# Tuning an Antibody Against an Archaeal Leucine-Rich Repeat Protein

Our target is a leucine-rich repeat domain-containing protein from a Candidatus Lokiarchaeota archaeon, and the sequence may represent just one domain of it. The site is a set of strands and their adjoining loops, offering a mix of hydrophobic, polar and charged side chains.

Here is the target: MSDIKFVEYKGVKYKILSDPDHMDFLNLSGLDIEDITDVKNLEKVKNLKSLILKDNRITKIAGLGNLMDLEYLILNGNNIRKIEGLDKLKS

And here is the starting antibody Fv: VH: EVQLQQSGGELAKPGASVKMSCKSSGYTPTNILMHWAKQAAGAGLEWIGYINANSGFTAYNAAFKGKATLAADKSSSTAYMAAAALTSEDSAVYYCAREDYTALRYWGQGTTLTVSS VL: DVLMTQAPLTLPVSLGDQASISCRSSQAFPESQAKMFLEWYLQKPGQSPALLIYKVSNLASGVPDRFSGSGSGTDFTLKISRVEAEDLGVYYCFQGIYSPYTFGGGTKLEIK

Co-folded model of the target and the binder:
Amino acid sequence: MSDIKFVEYKGVKYKILSDPDHMDFLNLSGLDIEDITDVKNLEKVKNLKSLILKDNRITKIAGLGNLMDLEYLILNGNNIRKIEGLDKLKS
Amino acid sequence: EVQLQQSGGELAKPGASVKMSCKSSGYTPTNILMHWAKQAAGAGLEWIGYINANSGFTAYNAAFKGKATLAADKSSSTAYMAAAALTSEDSAVYYCAREDYTALRYWGQGTTLTVSS
Amino acid sequence: DVLMTQAPLTLPVSLGDQASISCRSSQAFPESQAKMFLEWYLQKPGQSPALLIYKVSNLASGVPDRFSGSGSGTDFTLKISRVEAEDLGVYYCFQGIYSPYTFGGGTKLEIK
């Protein structure tokens, strides 16, 4: 199985990293993200435990339905108005 | 191993400006988040703000808006903090700290700023 | 701004004592946020601050297991089961949940 180890936003690749006490995390803080679905390959990531999206411009939570292992979703410092696409998540 | 090396101590006159640096070596995360903190003599730590070296995004503690300006040069792995219109209240040790995962895991050795009377 | 109030401000101990340091926030933190962005830092004499505990209770790499962290809501605690000389210094709690991020005022652990 080929697991994606990075996502891409506005032509820049952001690598999924492992903390010694956790499986995988991705910190996308402070990138002026408006639409989570513009983060390429995010829906293909496996085993992601923590997704940190602090200090972006996100207004809608969408495109996260395939992140089945996600335990932490951090959205501090955004302008969330709408939540979509979470009904497939078990955790 | 990750190291943050800060520029040397500064002596400044009231009303002047200074610019200090923080250079990273070792492992560099793809999303570089550099925080800055102030510690006046005999005082605790005060968060100044952070910069995302990839995007240029900055967030500031309102107490430091207009006082501190954060910048970064990703190609040299160096972050900068400039402070303007200095007064004696700006005399302090200034630390850079790099966020890894969720915490400020790596800290520089500090840059001491002394503003004369 | 979230005020982080530490107690005691100074904690004199003998080597081998237990030590307990409290940190109280002016606003309650949702558990998920505290579990991500509530930390403790130790600044040893003449040194920079260093990460000690993250996510309320996780020990940073190289931190001995005599340290522990706990808490929720407004109340967080750092404990040292047996103080050693290398543990002396100033302990700061920190919240990275609500901007501006804030440190506690510090607790100085020192020998009696």

HC and LC mark the antibody's heavy and light chains, each numbered sequentially, and residues without either label belong to the target. Every structure here is modelled, and every effect on binding is a computed judgment of that interface, not a measurement. We compare each variant with the working design, the best one so far.

## 1. HC N54I

We begin in CDR-H2, where HC N54 only grazes V12, Y14 and L31. Isoleucine is predicted to be tolerated, with no real change, so we keep the starting design. The new side chain merely brushes Y14. A hydrophobic residue might suit these neighbors, but this one apparently gets too little purchase on them.

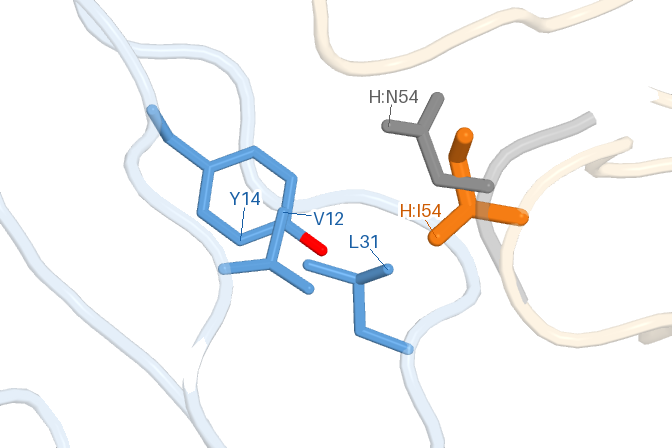
HC N54I beside V12, Y14 and L31, with the old side chain in gray, the new one in orange and target residues in blue. Throughout, dashed lines are the polar contacts of just the one model drawn; the description keeps to bonds found in a majority of the models.

## 2. HC N52H

In the same loop, HC N52 rests on G30 and hydrogen-bonds to the backbone of S29 and G30. Histidine gives a predicted loss, and we set it aside. The antibody no longer has a reliable modelled position. Backbone bonds demand close approach, so a ring probably cannot stand in for the compact amide.

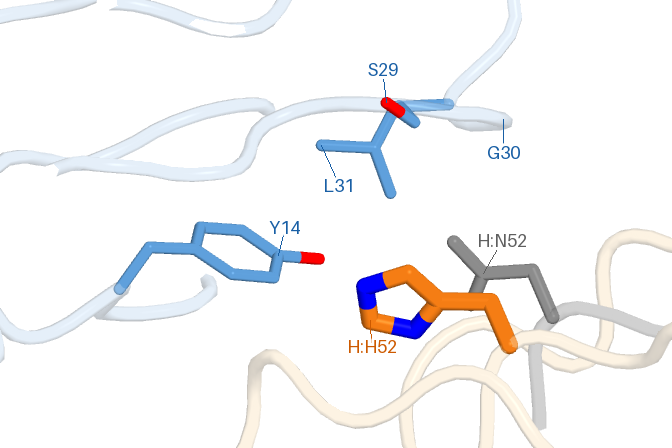
HC N52H, shown with Y14, S29, G30 and L31.

## 3. HC N31V/Y50H/E99N and LC Q33L

Each of these residues makes a hydrogen bond: HC N31 to the backbone of N27 and S29, HC Y50 to D55, HC E99 to N27, and LC Q33 to N76. HC N31 also lies against Y14 and L31, and HC Y50 against D55.

The combination is predicted to be severely damaging and is dropped. No dependable arrangement of the complex emerges. Valine and leucine side chains cannot hydrogen-bond, which may contribute, but we cannot single out a culprit.

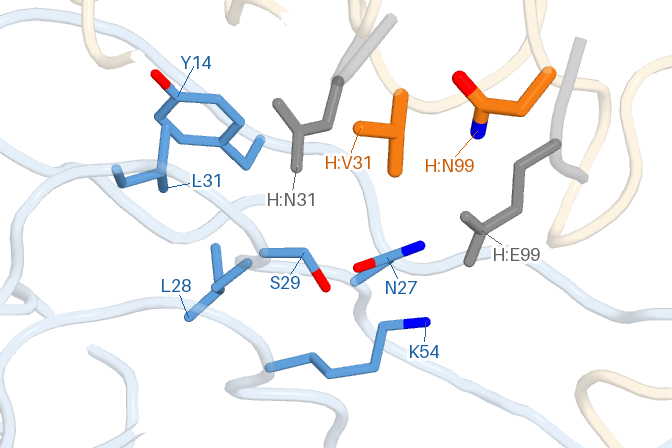
HC N31V/E99N among Y14, N27, L28, S29, L31 and K54.

## 4. LC K55E

LC K55, in CDR-L2, leans on H22 and hydrogen-bonds to it. Reversing its charge brings a large predicted loss, so lysine stays. The binding geometry becomes uncertain in the model. With D19 and D21 close to H22, a likely explanation is that glutamate brings negative charge to an already acidic stretch.

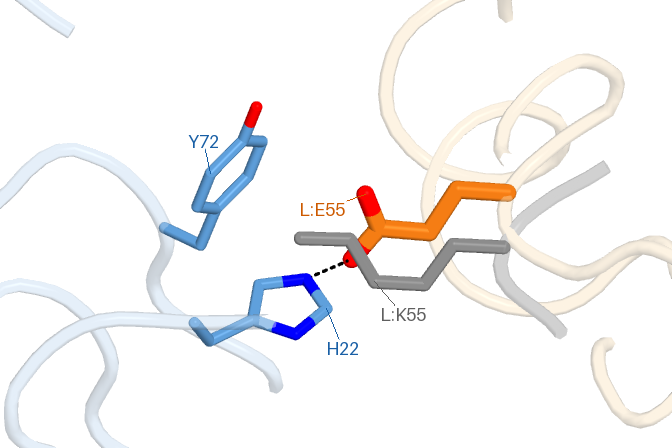
LC K55E, with H22 and Y72.

## 5. LC Y54N

Next door, the framework residue LC Y54 hydrogen-bonds to D19 and D21. With asparagine, predicted binding is essentially unchanged, and we keep tyrosine. The shorter residue makes no lasting contact, but LC K55 picks up a salt bridge to D21, which may compensate.

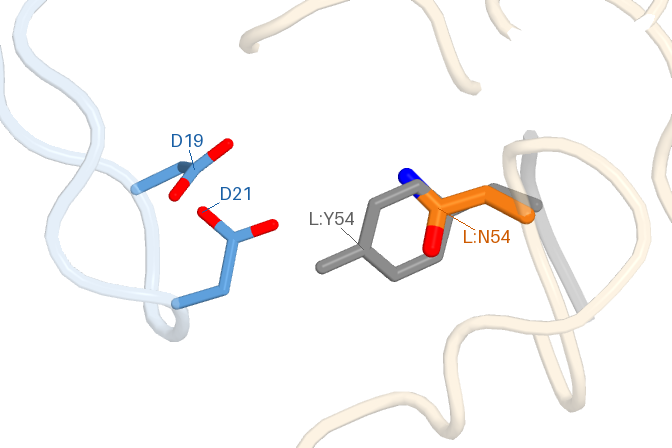
LC Y54N, with D19 and D21.

## 6. LC F37Y

In CDR-L1, LC F37 sits against K54 and I74. Adding a hydroxyl is predicted to be neutral, and the working design stands. Tyrosine touches the same residues, suggesting that the ring does the work and the hydroxyl adds little.

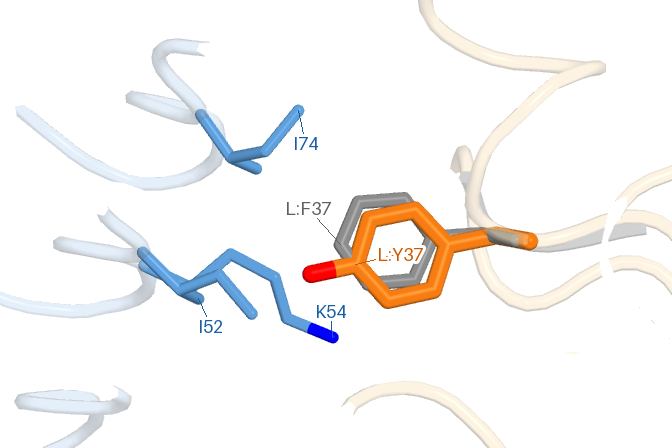
LC F37Y beside I52, K54 and I74.

## 7. LC S99K

LC S99, in CDR-L3, has no consistent contact with the target. Lysine here is a predicted gain, and this variant becomes the working design.

LC K99 forms a salt bridge with D55, and HC E99 now forms one with K54. Meanwhile, LC M36 leaves I52, and LC Y101 loses its hydrogen bond to K54. The likely benefit is charge matching: the target presents adjacent positive and negative residues, and each now has an opposite partner.

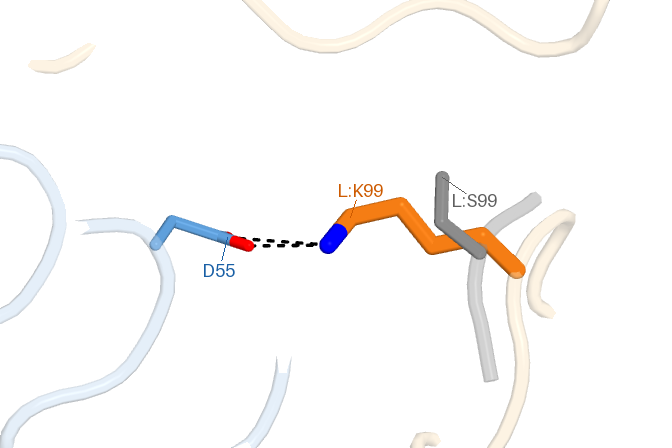
LC S99K, with D55.

## 8. LC Y101V

In this new background, LC Y101 only skims K54 and D55. Valine is predicted to be tolerated, without an advantage, so we do not adopt it. It has no persistent contact, while HC T102 settles against I52. With the salt bridges in place, the tyrosine seems dispensable.

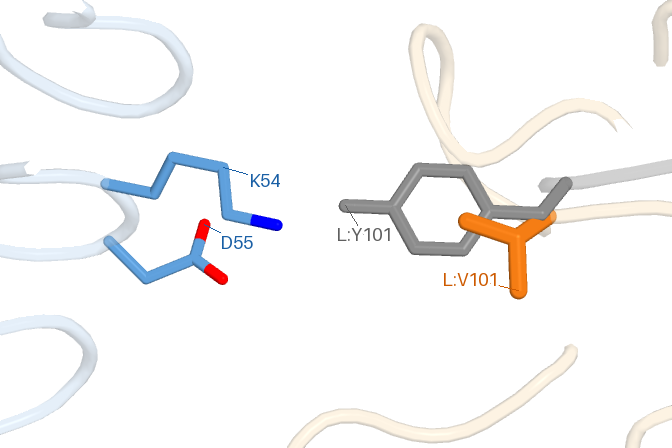
LC Y101V, with K54 and D55.

## 9. LC Y101H

Now histidine replaces that same tyrosine, with its light touch on K54 and D55. The prediction is again level, and tyrosine remains. Histidine does not engage the target steadily, though HC Y50 comes to rest on D55. Both substitutions suggest that this position now contributes little.

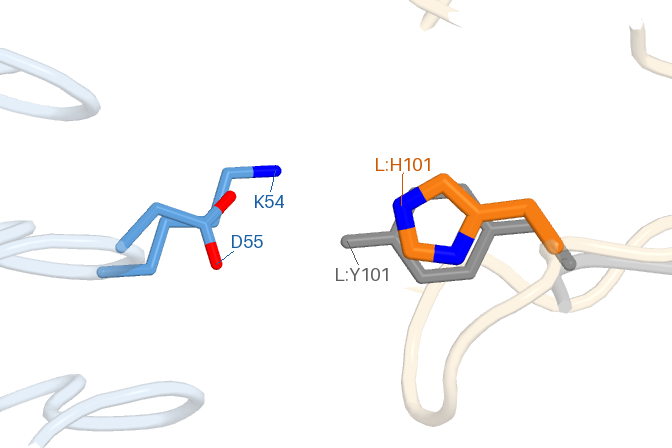
LC Y101H, with K54 and D55.

## 10. HC L33Y

Over in CDR-H1, HC L33 lies against S29. Tyrosine is predicted to be damaging and is not kept.

The new ring contacts N27 and S29 and hydrogen-bonds to N27 and the S29 backbone, while HC N54 gains a bond to Y14. But HC N31 loses its bond to the S29 backbone, HC S55 leaves L31, and the salt bridge from HC E99 to K54 disappears. The bulky ring probably makes its contacts at its neighbors' expense.

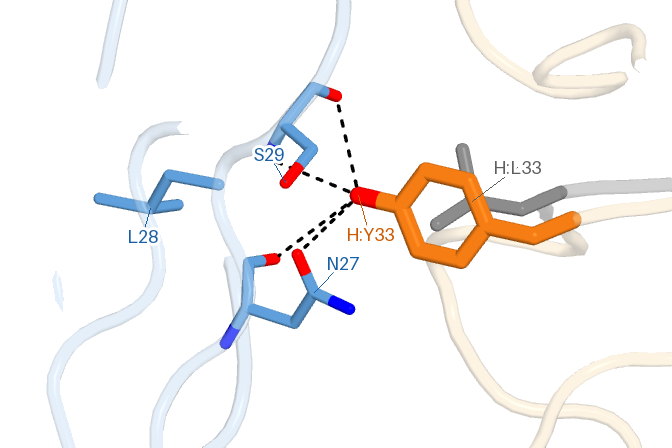
HC L33Y beside N27, L28 and S29.

## 11. HC T30K/L33Q/N54R/A103S

HC T30 touches Y14 and hydrogen-bonds to the K13 backbone, and HC L33 rests on S29. HC N54 grazes Y14 and L31, while HC A103 has no regular contact. Together, the mutations are predicted to be advantageous, and all four enter the working design.

HC K30 keeps the Y14 contact without the backbone bond, HC Q33 hydrogen-bonds to N27, and HC R54 lies on L31. HC S103 still has no steady partner. Elsewhere, HC P29 meets L17, HC R105 meets P20, and the HC N31 backbone bonds to N27. HC F57 gives up G30, and the HC Y101 backbone releases N27.

Glutamine may reach N27 with less crowding than tyrosine, and arginine's long stem may suit L31. Neither is tested alone, so the credit belongs to the set.

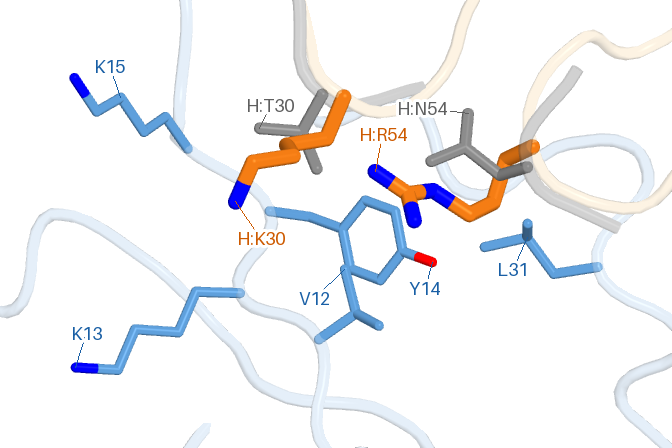
HC T30K/N54R, with V12, K13, Y14, K15 and L31.

## 12. HC R54N/E99Q/R105A and LC Q33D

Going in, HC R54 contacts L31, HC E99 pairs with K54, HC R105 touches P20, and LC Q33 hydrogen-bonds to N76. The result is a large predicted loss, and we keep none of these mutations.

HC N54 bonds to Y14, but HC Q99 and HC A105 have no stable contacts, and LC D33 hardly reaches N76. HC N31 trades packing on L31 for N27, HC K30 leaves Y14, and HC Q33 loses its bond to N27. Removing the K54 salt bridge is a plausible cause, though the mutations cannot be separated here.

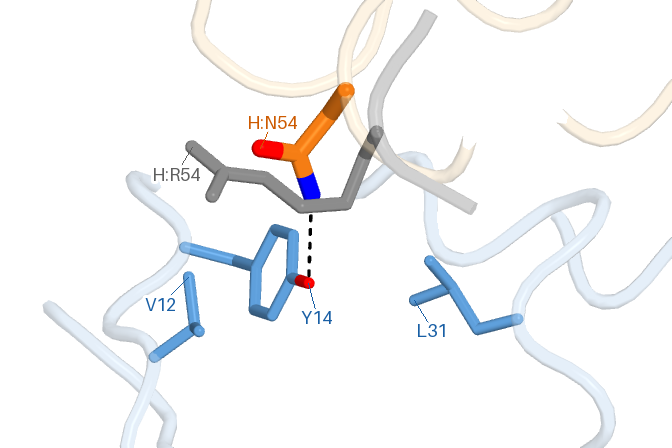
HC R54N, with V12, Y14 and L31.

## 13. LC K99I

We return to LC K99, the salt-bridge partner of D55. Isoleucine is predicted to be highly damaging, so lysine stays. The model cannot place the antibody with confidence. Since the original serine allowed a defined complex without that bridge, lost charge may be only part of the story. A branched hydrophobic group probably also fits poorly beside D55.

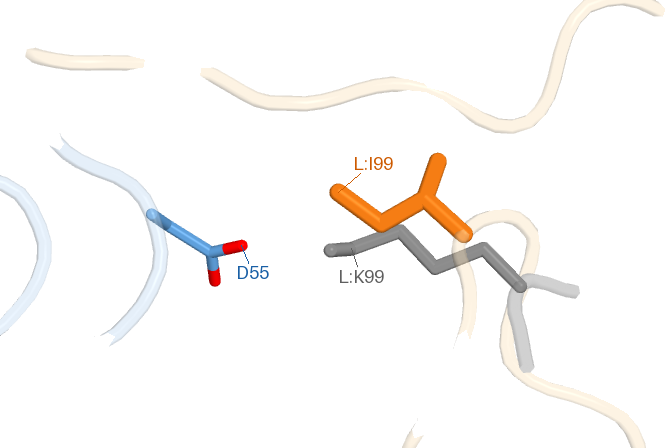
LC K99I, with D55.

## 14. LC Q33D

This time LC Q33, which hydrogen-bonds to N76, becomes aspartate on its own. We get a predicted gain and carry it forward. That suggests the trouble in variant 12 came from the HC mutations or from the combination.

Aspartate keeps the N76 bond. HC Y101 gains packing on H22, LC Y54 loses its bond to D21, and HC D100 moves against D19 despite their like charges. These mixed changes do not clearly explain the improvement.

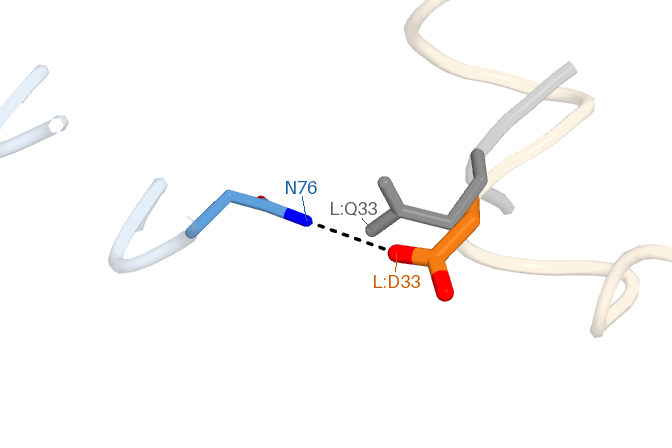
LC Q33D, with N76.

## 15. HC N31E/R54M and LC K55R/A60R

HC N31 bonds to the backbone of N27 and S29 and contacts Y14 and L31, while HC R54 also rests on L31. LC K55 now only brushes H22 and Y72, and LC A60 grazes D21. This set yields a predicted loss, leaving the working design as it is.

HC E31 retains only Y14, and HC M54 shifts to V12 and Y14. LC R55 packs and hydrogen-bonds with Y72, while LC R60 remains marginal at D21. Among other shifts, HC S55 regains L31, but HC K30 leaves Y14 and HC N52 loses its bond to the G30 backbone. Weaker anchoring to the target backbone may outweigh the additions, though no mutation is isolated.

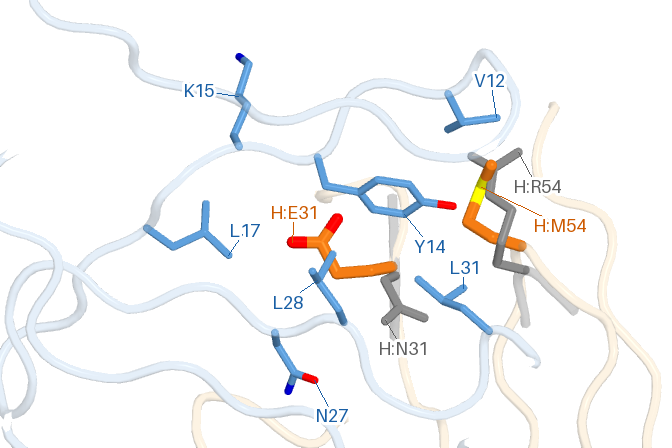
HC N31E/R54M among V12, Y14, K15, L17, N27, L28 and L31.

## 16. HC N31H/Y50L and LC F37M/S61I

HC N31 holds the N27 and S29 backbone beside Y14 and L31, and HC Y50 hydrogen-bonds to D55. LC F37 lies on K54 and N76, and the backbone of LC S61 bonds to D21. Changing them together is predicted to be strongly damaging, and we discard the variant.

HC H31 touches Y14 and N27 without the backbone bonds. HC L50 and LC I61 scarcely reach their former partners, and LC M37 keeps only N76. HC Q33 finds S29, G30 and D55, but HC Y27 and HC P29 leave L17, and HC K30 leaves Y14. The loss probably reflects several anchors weakening together.

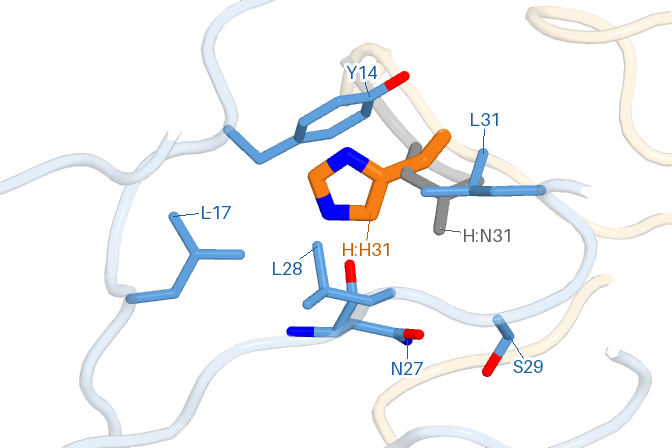
HC N31H among Y14, L17, N27, L28, S29 and L31.

## What this target wants

The best design is variant 14, carrying HC T30K/L33Q/N54R/A103S and LC Q33D/S99K. It represents a large predicted gain over the start, with moderate confidence in the modelled interface.

Here is its sequence: VH: EVQLQQSGGELAKPGASVKMSCKSSGYTPKNIQMHWAKQAAGAGLEWIGYINARSGFTAYNAAFKGKATLAADKSSSTAYMAAAALTSEDSAVYYCAREDYTSLRYWGQGTTLTVSS VL: DVLMTQAPLTLPVSLGDQASISCRSSQAFPESDAKMFLEWYLQKPGQSPALLIYKVSNLASGVPDRFSGSGSGTDFTLKISRVEAEDLGVYYCFQGIYKPYTFGGGTKLEIK

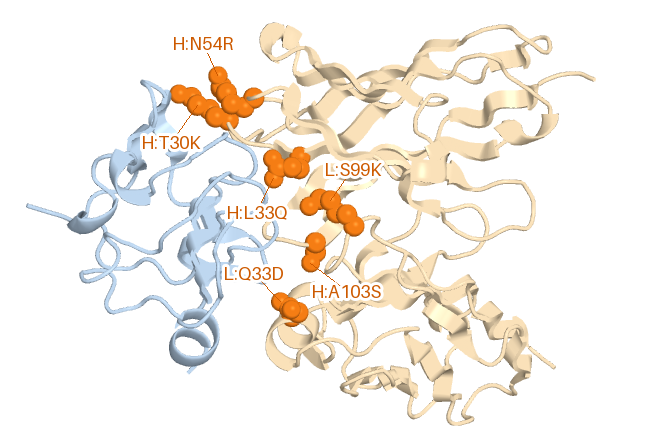
The final complex, with the target in pale blue, the antibody in pale orange and side chains that differ from the start as orange spheres.

The predictions favor opposite charges at K54 and D55, supplied by HC E99 and LC K99, with HC Y50 also hydrogen-bonding to D55. They favor compact polar residues along the backbone from N27 to G30: HC N31, HC N52 and HC S55. The evidence is most direct for LC K99 and HC N52, since HC N31, HC Y50 and HC E99 change only in groups. At N76, aspartate is preferred to glutamine at LC position 33, for reasons that remain unclear.

Around these anchors, the model uses rings and long side chains for packing. HC Y101 covers H22, F25, I52 and I74 and bonds to S50, while LC M36 lies on Y72 and I74. LC F37, where tyrosine does about as well, rests on K54 and N76. HC Y27 and HC P29 cover L17, and HC K30 and HC R54 meet Y14 and L31, respectively. The acidic D19 and D21 pair with HC R105.

The predictions argue against bulky rings at HC positions 33 and 52, a negative charge at LC position 55, and a branched hydrophobic residue at LC position 99. They leave more freedom at LC positions 54 and 101. Above all, they favor new contacts that preserve the existing backbone bonds and salt bridges.